# Mutating a helical minibinder against a plant DHHA1 domain-containing protein

A lone tyrosine was the only aromatic residue at the binding site on this target, a DHHA1 domain-containing protein from flowering plants (Mesangiospermae). It lay on a strand, among charged and polar side chains and a few small nonpolar ones.

Target sequence, possibly one domain of a larger protein: MQKAVKVATEMADTAIADGKAFCISPIDVGLDPAAAREAVVKVMEKKGLPIMVFSKDAVTNKAVVYAGVPVNGDTSKGLEVSEWLTAALGPIKGRCGKGKGGLAQGQGTHATHMKEAMDIATEFASMKLR

Starting minibinder, 85 residues: SNQENLSPEERERLEAIKEDIEFAIEVLSEEYGNLRLWRELMREFRRLLGEAGSVEEARRIAQEFLRDGEKRLAEEAEEERRQNQ

Predicted starting complex, target first:
């Protein structure tokens, strides 16, 4: 869990340095949604920007995806967490949970397509946050 | 109970863990098409989580339960296939 928070924080720092208003990060927490949520929450607390994390298990070909959009609105205007996550889940045949408090969980069964899912997440957030 | 000494913050974290795992169990059970086992898994998880005395214990219960629950769903699905052949 702390390693995943460190990785996600570094990815958020890179995104900010690149002039992006959101972060997309792979992490390594297997299929543990609570660990994925912690990474999202910690990065939002530290950096204040929308973030989506992806963790896969190659053996089962499944993925957990967790997204967060800060409620303050300064850097997240126009981006809704459930819409963002639903868009990203398409390539991995994912199911989106009910969003709550700017946070949402997804579970996918075609993790080999995770790169495409991450690309769609990037494209969606870029379009909404222009 | 074991949870009487948890702070409001710790109770909120426990509830978040509960919600995360309940969604994961729902998705797994839909994948296998097994509503009976889904109800049993949900009831068992809620009972086990209700006995957790710390957030760290709740996290351990959740991780073990997801692993064990998926295994039970897969085993029951495989047994059904053998019986239908």
């Amino acid at each position: 869990m702390q390693k995943a928070v460190k990785v996600a924080t570094e990815m958020a720092d890179t995104a900010i340095a690149d002039g992006k208003a959101f972060c997309i990060s792979p992490i390594d927490v297997g299929l543990d949604p609570a660990a994925a949520r912690e990474a999202v929450v910690k990065v939002m607390e530290k950096k204040g920007l929308p973030i989506m994390v992806f963790s896969k298990d190659a053996v089962t070909n499944k993925a957990v995806v967790y997204a967060g959009v800060p409620v303050n609105g300064d850097t997240s205007k126009g981006l809704e967490v459930s819409e963002w996550l639903t868009a990203a889940l398409g390539p991995i045949k994912g199911r989106c949970g009910k969003g709550k408090g700017g946070l949402a969980q997804g579970q996918g069964t075609h993790a080999t397509h995770m790169k495409e899912a991450m690309d769609i997440a990037t494209e969606f957030a870029s379009m909404k946050l222009r | 109970s074991n949870q009487e000494n948890l702070s409001p913050e710790e109770r909120e974290r426990l509830e978040a863990i509960k919600e995360d795992i309940e969604f994961a169990i729902e998705v797994l059970s839909e994948e296998y098409g097994n509503l009976r086992l889904w109800r049993e898994l949900m009831r068992e998880f809620r009972r086990l989580l209700g006995e957790a005395g710390s957030v760290e214990e709740a996290r351990r219960i959740a991780q073990e339960f997801l692993r064990d629950g998926e295994k039970r769903l897969a085993e029951e699905a495989e047994e059904e296939r053998r019986q239908n052949q």

All structures and outcomes here were predicted by computer, and none was tested in the laboratory.

The binder met the target through its first and third helices. Each step made one mutation in the baseline, the best design up to that point.

## Step 1: R59F

The binder's Arg59, on helix 3, rested against the target's Met1 and Ala34. Replacing it with phenylalanine was predicted to improve binding, and R59F entered the baseline.

Phe59 kept those partners, whose nonpolar side chains probably suit a ring better than a charged group. Elsewhere, the binder's Arg13 gained a salt bridge to the target's Glu38 and its Ile17 met Ala34, while its Gln63 lost a hydrogen bond and packing with the target's Asp32.

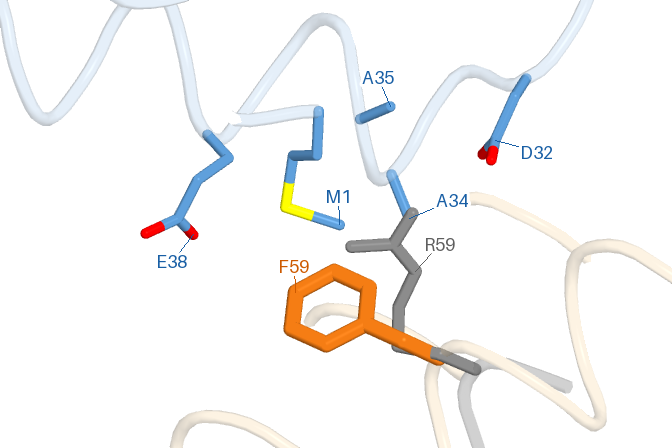
R59F near the target's Met1, Ala34 and Glu38, with the old side chain gray, the new one orange and target residues blue. Dashes in these pictures mark polar contacts in a single prediction; the discussion ignores those that don't recur across predictions.

## Step 2: A16L

Ala16, on the binder's first helix, lay against the target's Arg37. With leucine there, the predicted effect was negative, so alanine stayed.

Leu16 still touched Arg37, and the binder's Asp20 now leaned on it too. The contacts do not explain the setback, though a bulky, greasy group may fit poorly beside this arginine.

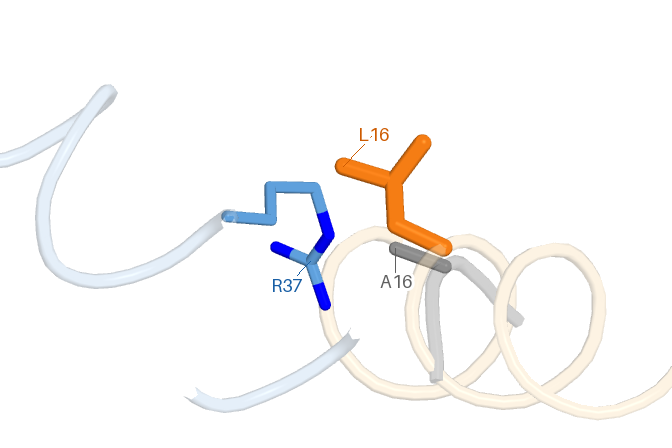
A16L beside the target's Arg37.

## Step 3: D20K

The binder's Asp20, on helix 1, nestled against the target's Pro33, Ala34 and Tyr66, hydrogen-bonding to the tyrosine and making a backbone hydrogen bond with Gln105. Lysine was predicted to impair binding severely and was rejected.

The variant could not be placed reliably on the target. A long, positive side chain probably cannot replace a compact hydrogen-bond acceptor, especially near the target's Arg37.

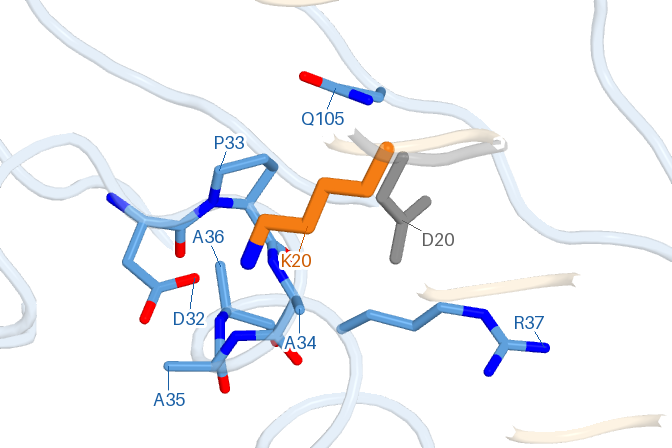
D20K, overlaid on the baseline's pose, near the target's Pro33, Arg37 and Gln105.

## Step 4: A24L

Ala24, one turn further along the binder's helix, only grazed the target's Pro33, Gln105 and Gln107. Leucine was predicted to be strongly deleterious, and the baseline stood.

No dependable binding mode emerged. Light contact need not mean spare room: the gap may admit a methyl group and little more.

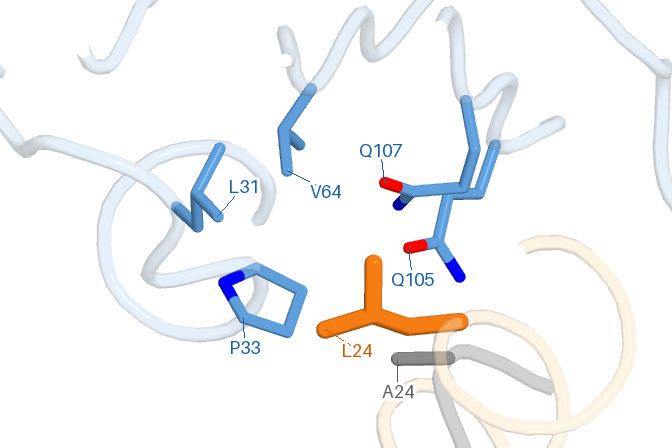
A24L among the target's Pro33, Gln105 and Gln107.

## Step 5: R13E

The binder's Arg13, early in helix 1, formed a salt bridge with the target's Glu38. Switching to glutamate had a large negative predicted effect and was not kept.

The position of the binder became uncertain. Reversing the charge presumably turned an attraction into repulsion between acids.

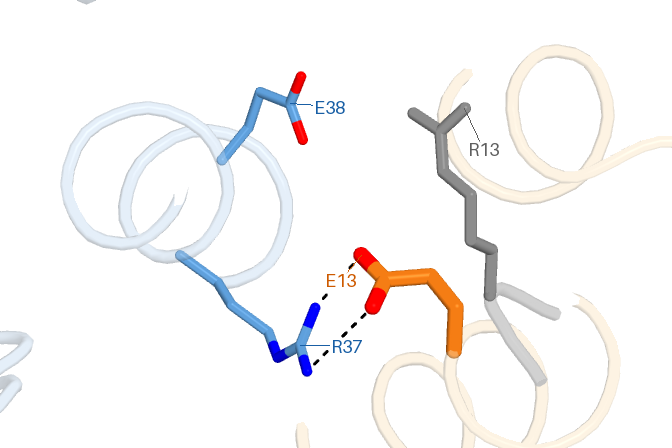
R13E near the target's Arg37 and Glu38.

## Step 6: E30Q

Glu30, late in the binder's first helix, made a salt bridge to Arg95 in a target loop. Glutamine was predicted to be neutral, which left the baseline unchanged.

Gln30 hydrogen-bonded to the same arginine. A polar partner apparently served about as well as a charged one.

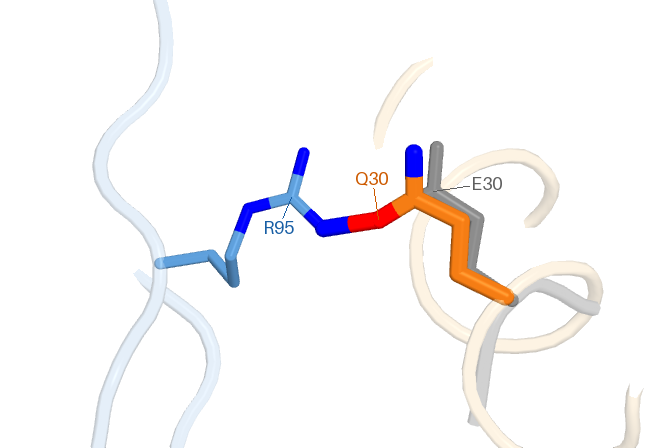
E30Q beside the target's Arg95.

## Step 7: D20W

Tryptophan took the place of the binder's Asp20, the hydrogen-bond partner of the target's Tyr66 and Gln105. It was predicted to be highly deleterious and was discarded.

The model found no convincing arrangement for the complex. The indole is probably too large for this spot, and it lacks aspartate's accepting oxygens.

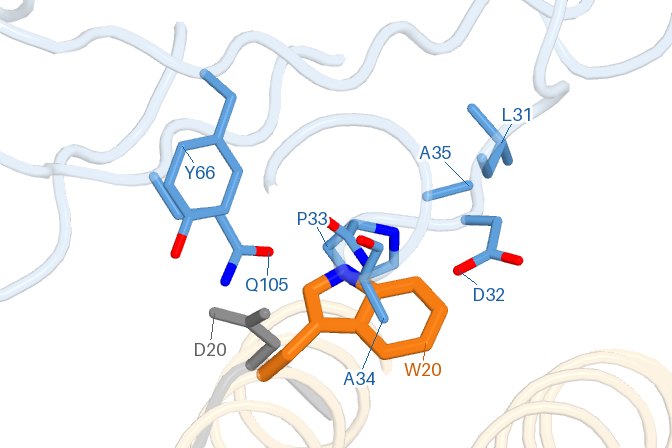
D20W, overlaid on the baseline's pose, near the target's Pro33, Tyr66 and Gln105.

## Step 8: F23H

The binder's Phe23, on helix 1, lay across the target's Arg95, Cys96, Gly97, Gln105 and Gln107. Histidine was predicted to impair binding greatly, so phenylalanine remained.

The variant had no trustworthy placement. Glycine leaves backbone exposed for a flat ring to cover, and a smaller, more polar ring may do that poorly.

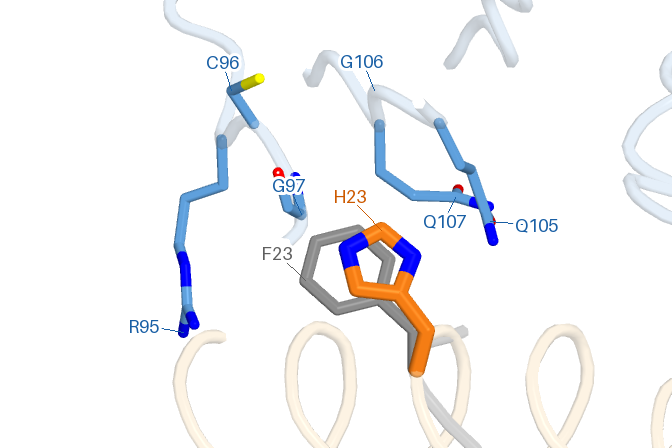
F23H, overlaid on the baseline's pose, near the target's Arg95, Gly97 and Gln107.

## Step 9: F23R

Arginine was tried next in place of the binder's Phe23, over the same Arg95–Gly97 stretch of the target. The predicted effect was sharply negative, and the mutation was dropped.

How this variant would dock was unclear. Although guanidinium is flat, it would bring positive charge near the target's Arg95 and give up the nonpolar ring.

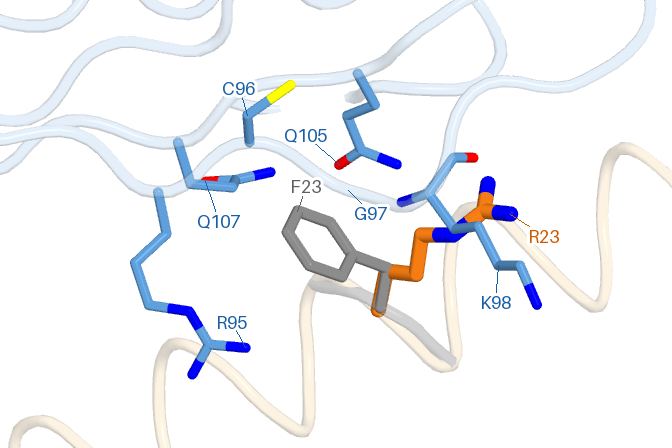
F23R, overlaid on the baseline's pose, near the target's Arg95, Gly97 and Lys98.

## Step 10: R13N

The binder's Arg13, paired with the target's Glu38, became asparagine. This was predicted to be very deleterious and was not adopted.

Again no reliable complex formed in the model. Since asparagine is uncharged, repulsion alone cannot account for both results here; arginine's reach and positive charge probably mattered in themselves.

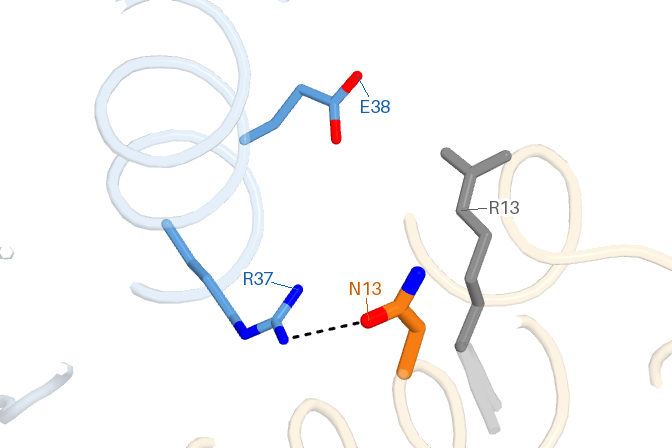
R13N near the target's Arg37 and Glu38.

## Step 11: F23D

Aspartate replaced the binder's Phe23, which covered the target's Arg95–Gly97 loop and neighboring glutamines. Predicted binding suffered badly, and the baseline was retained.

The binder's location was left unresolved, even though an acid might have complemented Arg95. Taken with histidine and arginine, this suggests that the patch needs a broad nonpolar face.

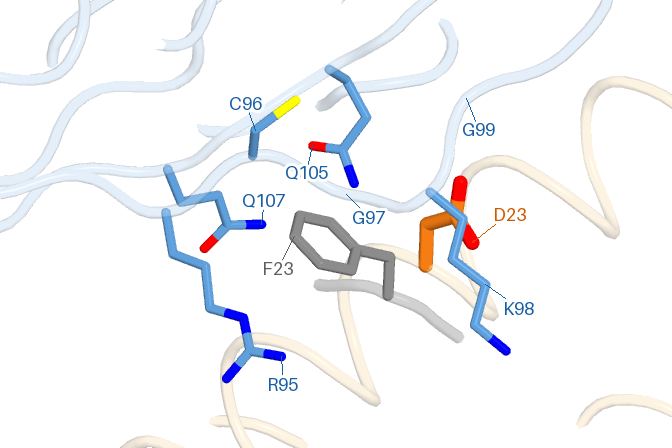
F23D near the target's Arg95, Gly97 and Gln105.

## Step 12: D20L

Leucine was substituted for the binder's Asp20, which sat against the target's Pro33, Ala34 and Tyr66. The predicted effect was strongly negative, so aspartate stayed.

No credible docking was found. Leucine resembles aspartate in shape but its side chain cannot hydrogen-bond, so the three substitutions together point to a need for the carboxylate as well as a compact fit.

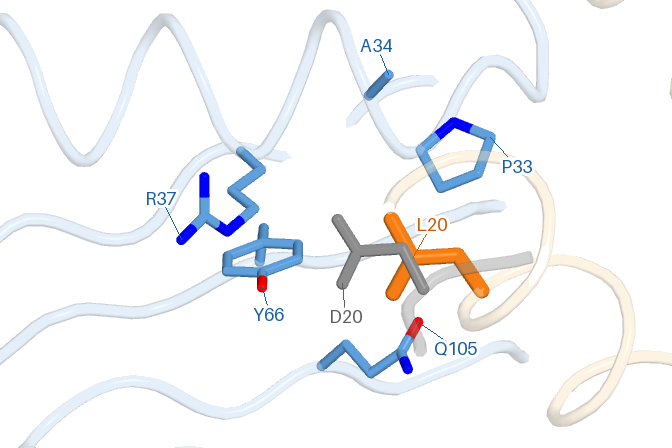
D20L near the target's Pro33, Arg37 and Tyr66.

## Step 13: Q63H

Gln63, on the binder's third helix, only brushed the target's Asp32. Histidine made no appreciable difference to predicted binding and was not carried forward.

His63 hydrogen-bonded to Asp32, and the binder's Asp20 gained contact with the target's Arg37, but its Leu66 left the target's Pro33. These shifts may have cancelled out.

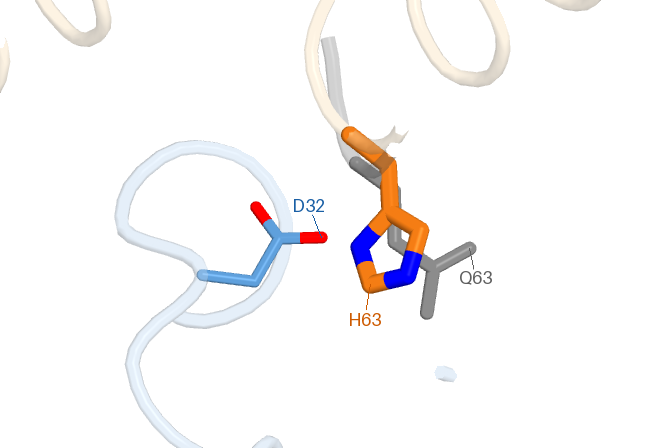
Q63H beside the target's Asp32.

## Step 14: F59G

The binder's Phe59, resting on the target's Met1 and Ala34, was cut back to glycine. This was predicted to impair binding and was set aside.

Gly59 made no lasting contact with the target. The lost nonpolar packing is the likely cause, and glycine also tends to loosen helices.

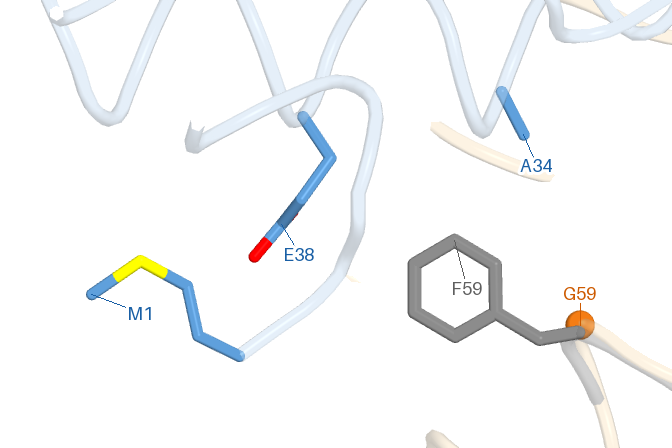
F59G near the target's Met1, Ala34 and Glu38.

## Step 15: F59I

Isoleucine was then offered to the target's Met1 and Ala34 in place of the binder's Phe59. It was predicted to be strongly deleterious, and phenylalanine was kept.

Ile59 failed to engage the target consistently. The binder's Ile17 also lost Ala34, although its Gln63 regained the hydrogen bond to Asp32. Hydrophobicity alone seems insufficient: arginine and phenylalanine reached this patch, whereas the shorter residues did not.

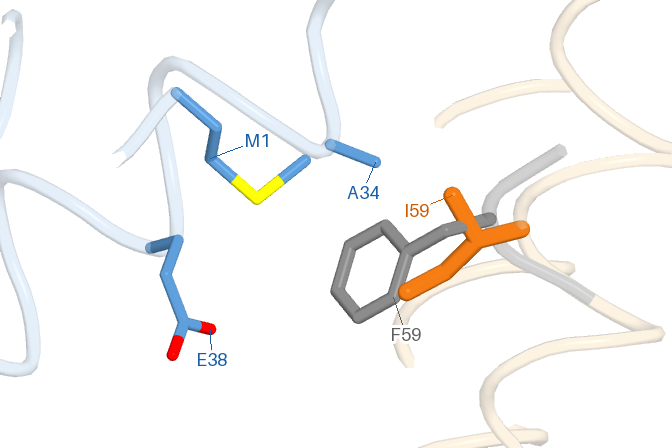
F59I near the target's Met1, Ala34 and Glu38.

## Step 16: A74R

Ala74, further along the binder's third helix, had no persistent contact with the target. Arginine was predicted to be beneficial, and A74R joined R59F in the baseline.

Arg74 made no persistent contact either, and the binder's Glu70 lost its salt bridge to the target's Lys62. The contacts leave this gain unexplained.

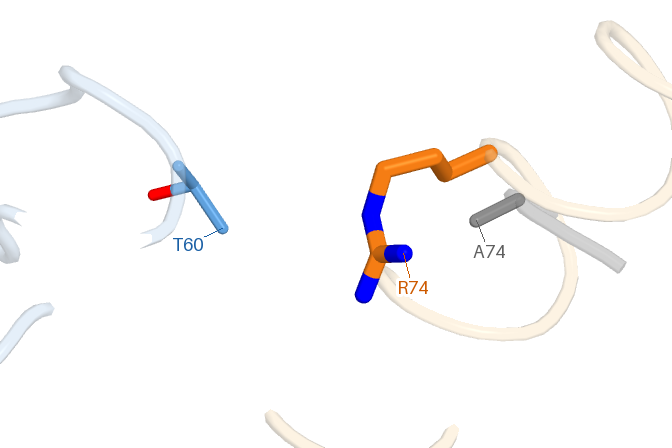
A74R with the target's Thr60.

## Step 17: E26P

The binder's Glu26, within helix 1, formed a salt bridge with the target's Arg95. Proline was predicted to impair binding drastically and was rejected.

The complex could not be modelled with confidence. Besides removing the charge, proline lacks a backbone amide hydrogen and probably distorted the helix carrying most of the interface.

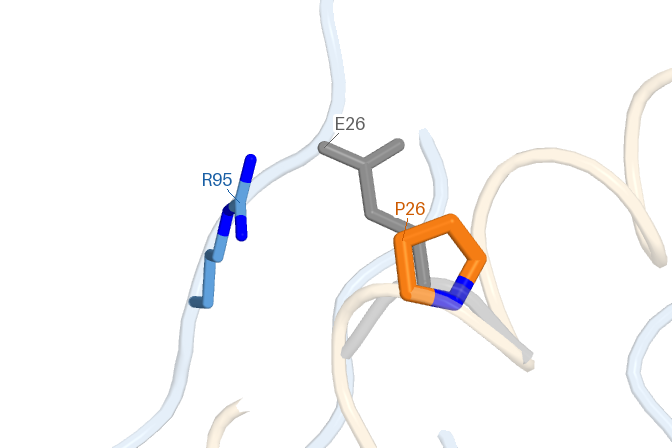
E26P, overlaid on the baseline's pose, near the target's Arg95.

## Step 18: E75K

Glu75, on the binder's third helix, did not regularly touch the target. Reversing its charge with lysine was predicted to be neutral, and the baseline kept glutamate.

Lys75 likewise stayed clear of the target, which is probably why the charge mattered so little.

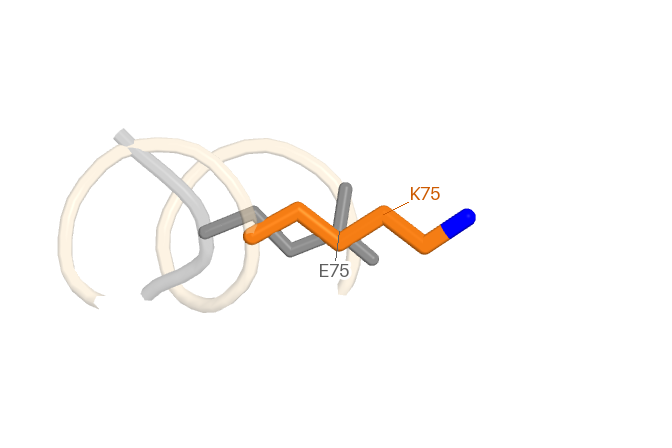
E75K, with no target residue close enough to be drawn.

## Step 19: L28Y

Leu28, on the binder's first helix, lay against the target's Lys62. With tyrosine, the predicted effect was positive, and L28Y was added to the baseline.

Tyr28 kept the Lys62 contact and also reached the target's Gln107, both touching it and hydrogen-bonding to it. The binder's Tyr32 gained a hydrogen bond to Lys62, and its Glu70 recovered the salt bridge there. A ring tipped with a hydroxyl probably suits these long polar side chains, covering their stems while bonding to a head group.

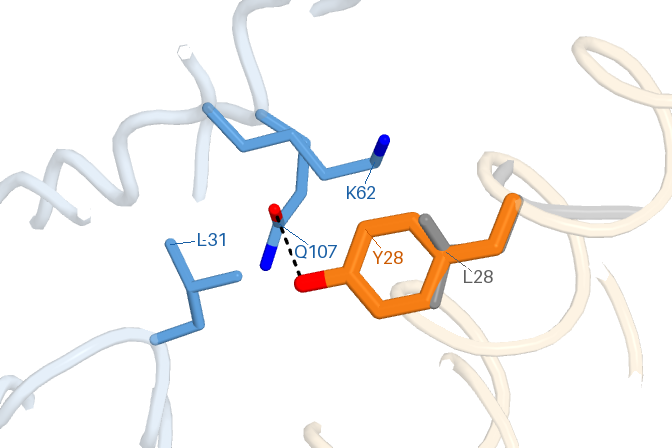
L28Y near the target's Leu31, Lys62 and Gln107.

## The resulting design

The best design carried R59F, A74R and L28Y. It was predicted to bind far better than the starting sequence, with a confidently modelled interface.

Final sequence: SNQENLSPEERERLEAIKEDIEFAIEVYSEEYGNLRLWRELMREFRRLLGEAGSVEEAFRIAQEFLRDGEKRLREEAEEERRQNQ

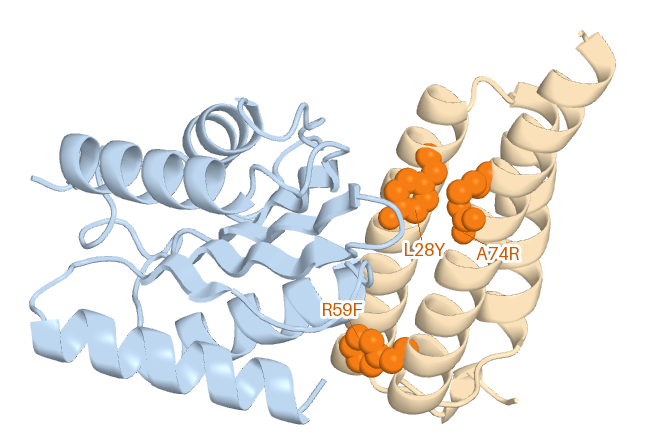
The final complex, with the target pale blue, the binder pale orange and the side chains that differ from the start as orange spheres.

## What this target wants from a binder

The predictions favored an unbroken first helix with three demanding positions: a long, positive Arg13 facing the target's Glu38, a compact, acidic Asp20 by its Tyr66, Gln105 and Arg37, and a nonpolar aromatic Phe23 over its Arg95–Gly97 loop. They also favored the binder's Tyr28 against the target's Lys62 and Gln107, and the binder's Phe59 against the target's Met1 and Ala34. Arginine was preferred at binder position 74, for no evident reason.

The models were tolerant of the swaps tried at binder positions 30, 63 and 75, so a new hydrogen bond or a lost charge did not always matter. They argued against enlarging the binder's Ala16 or Ala24 to leucine, shortening the side chain at 59, putting proline in helix 1, and giving up the charge at 13, the carboxylate at 20 or the phenyl ring at 23.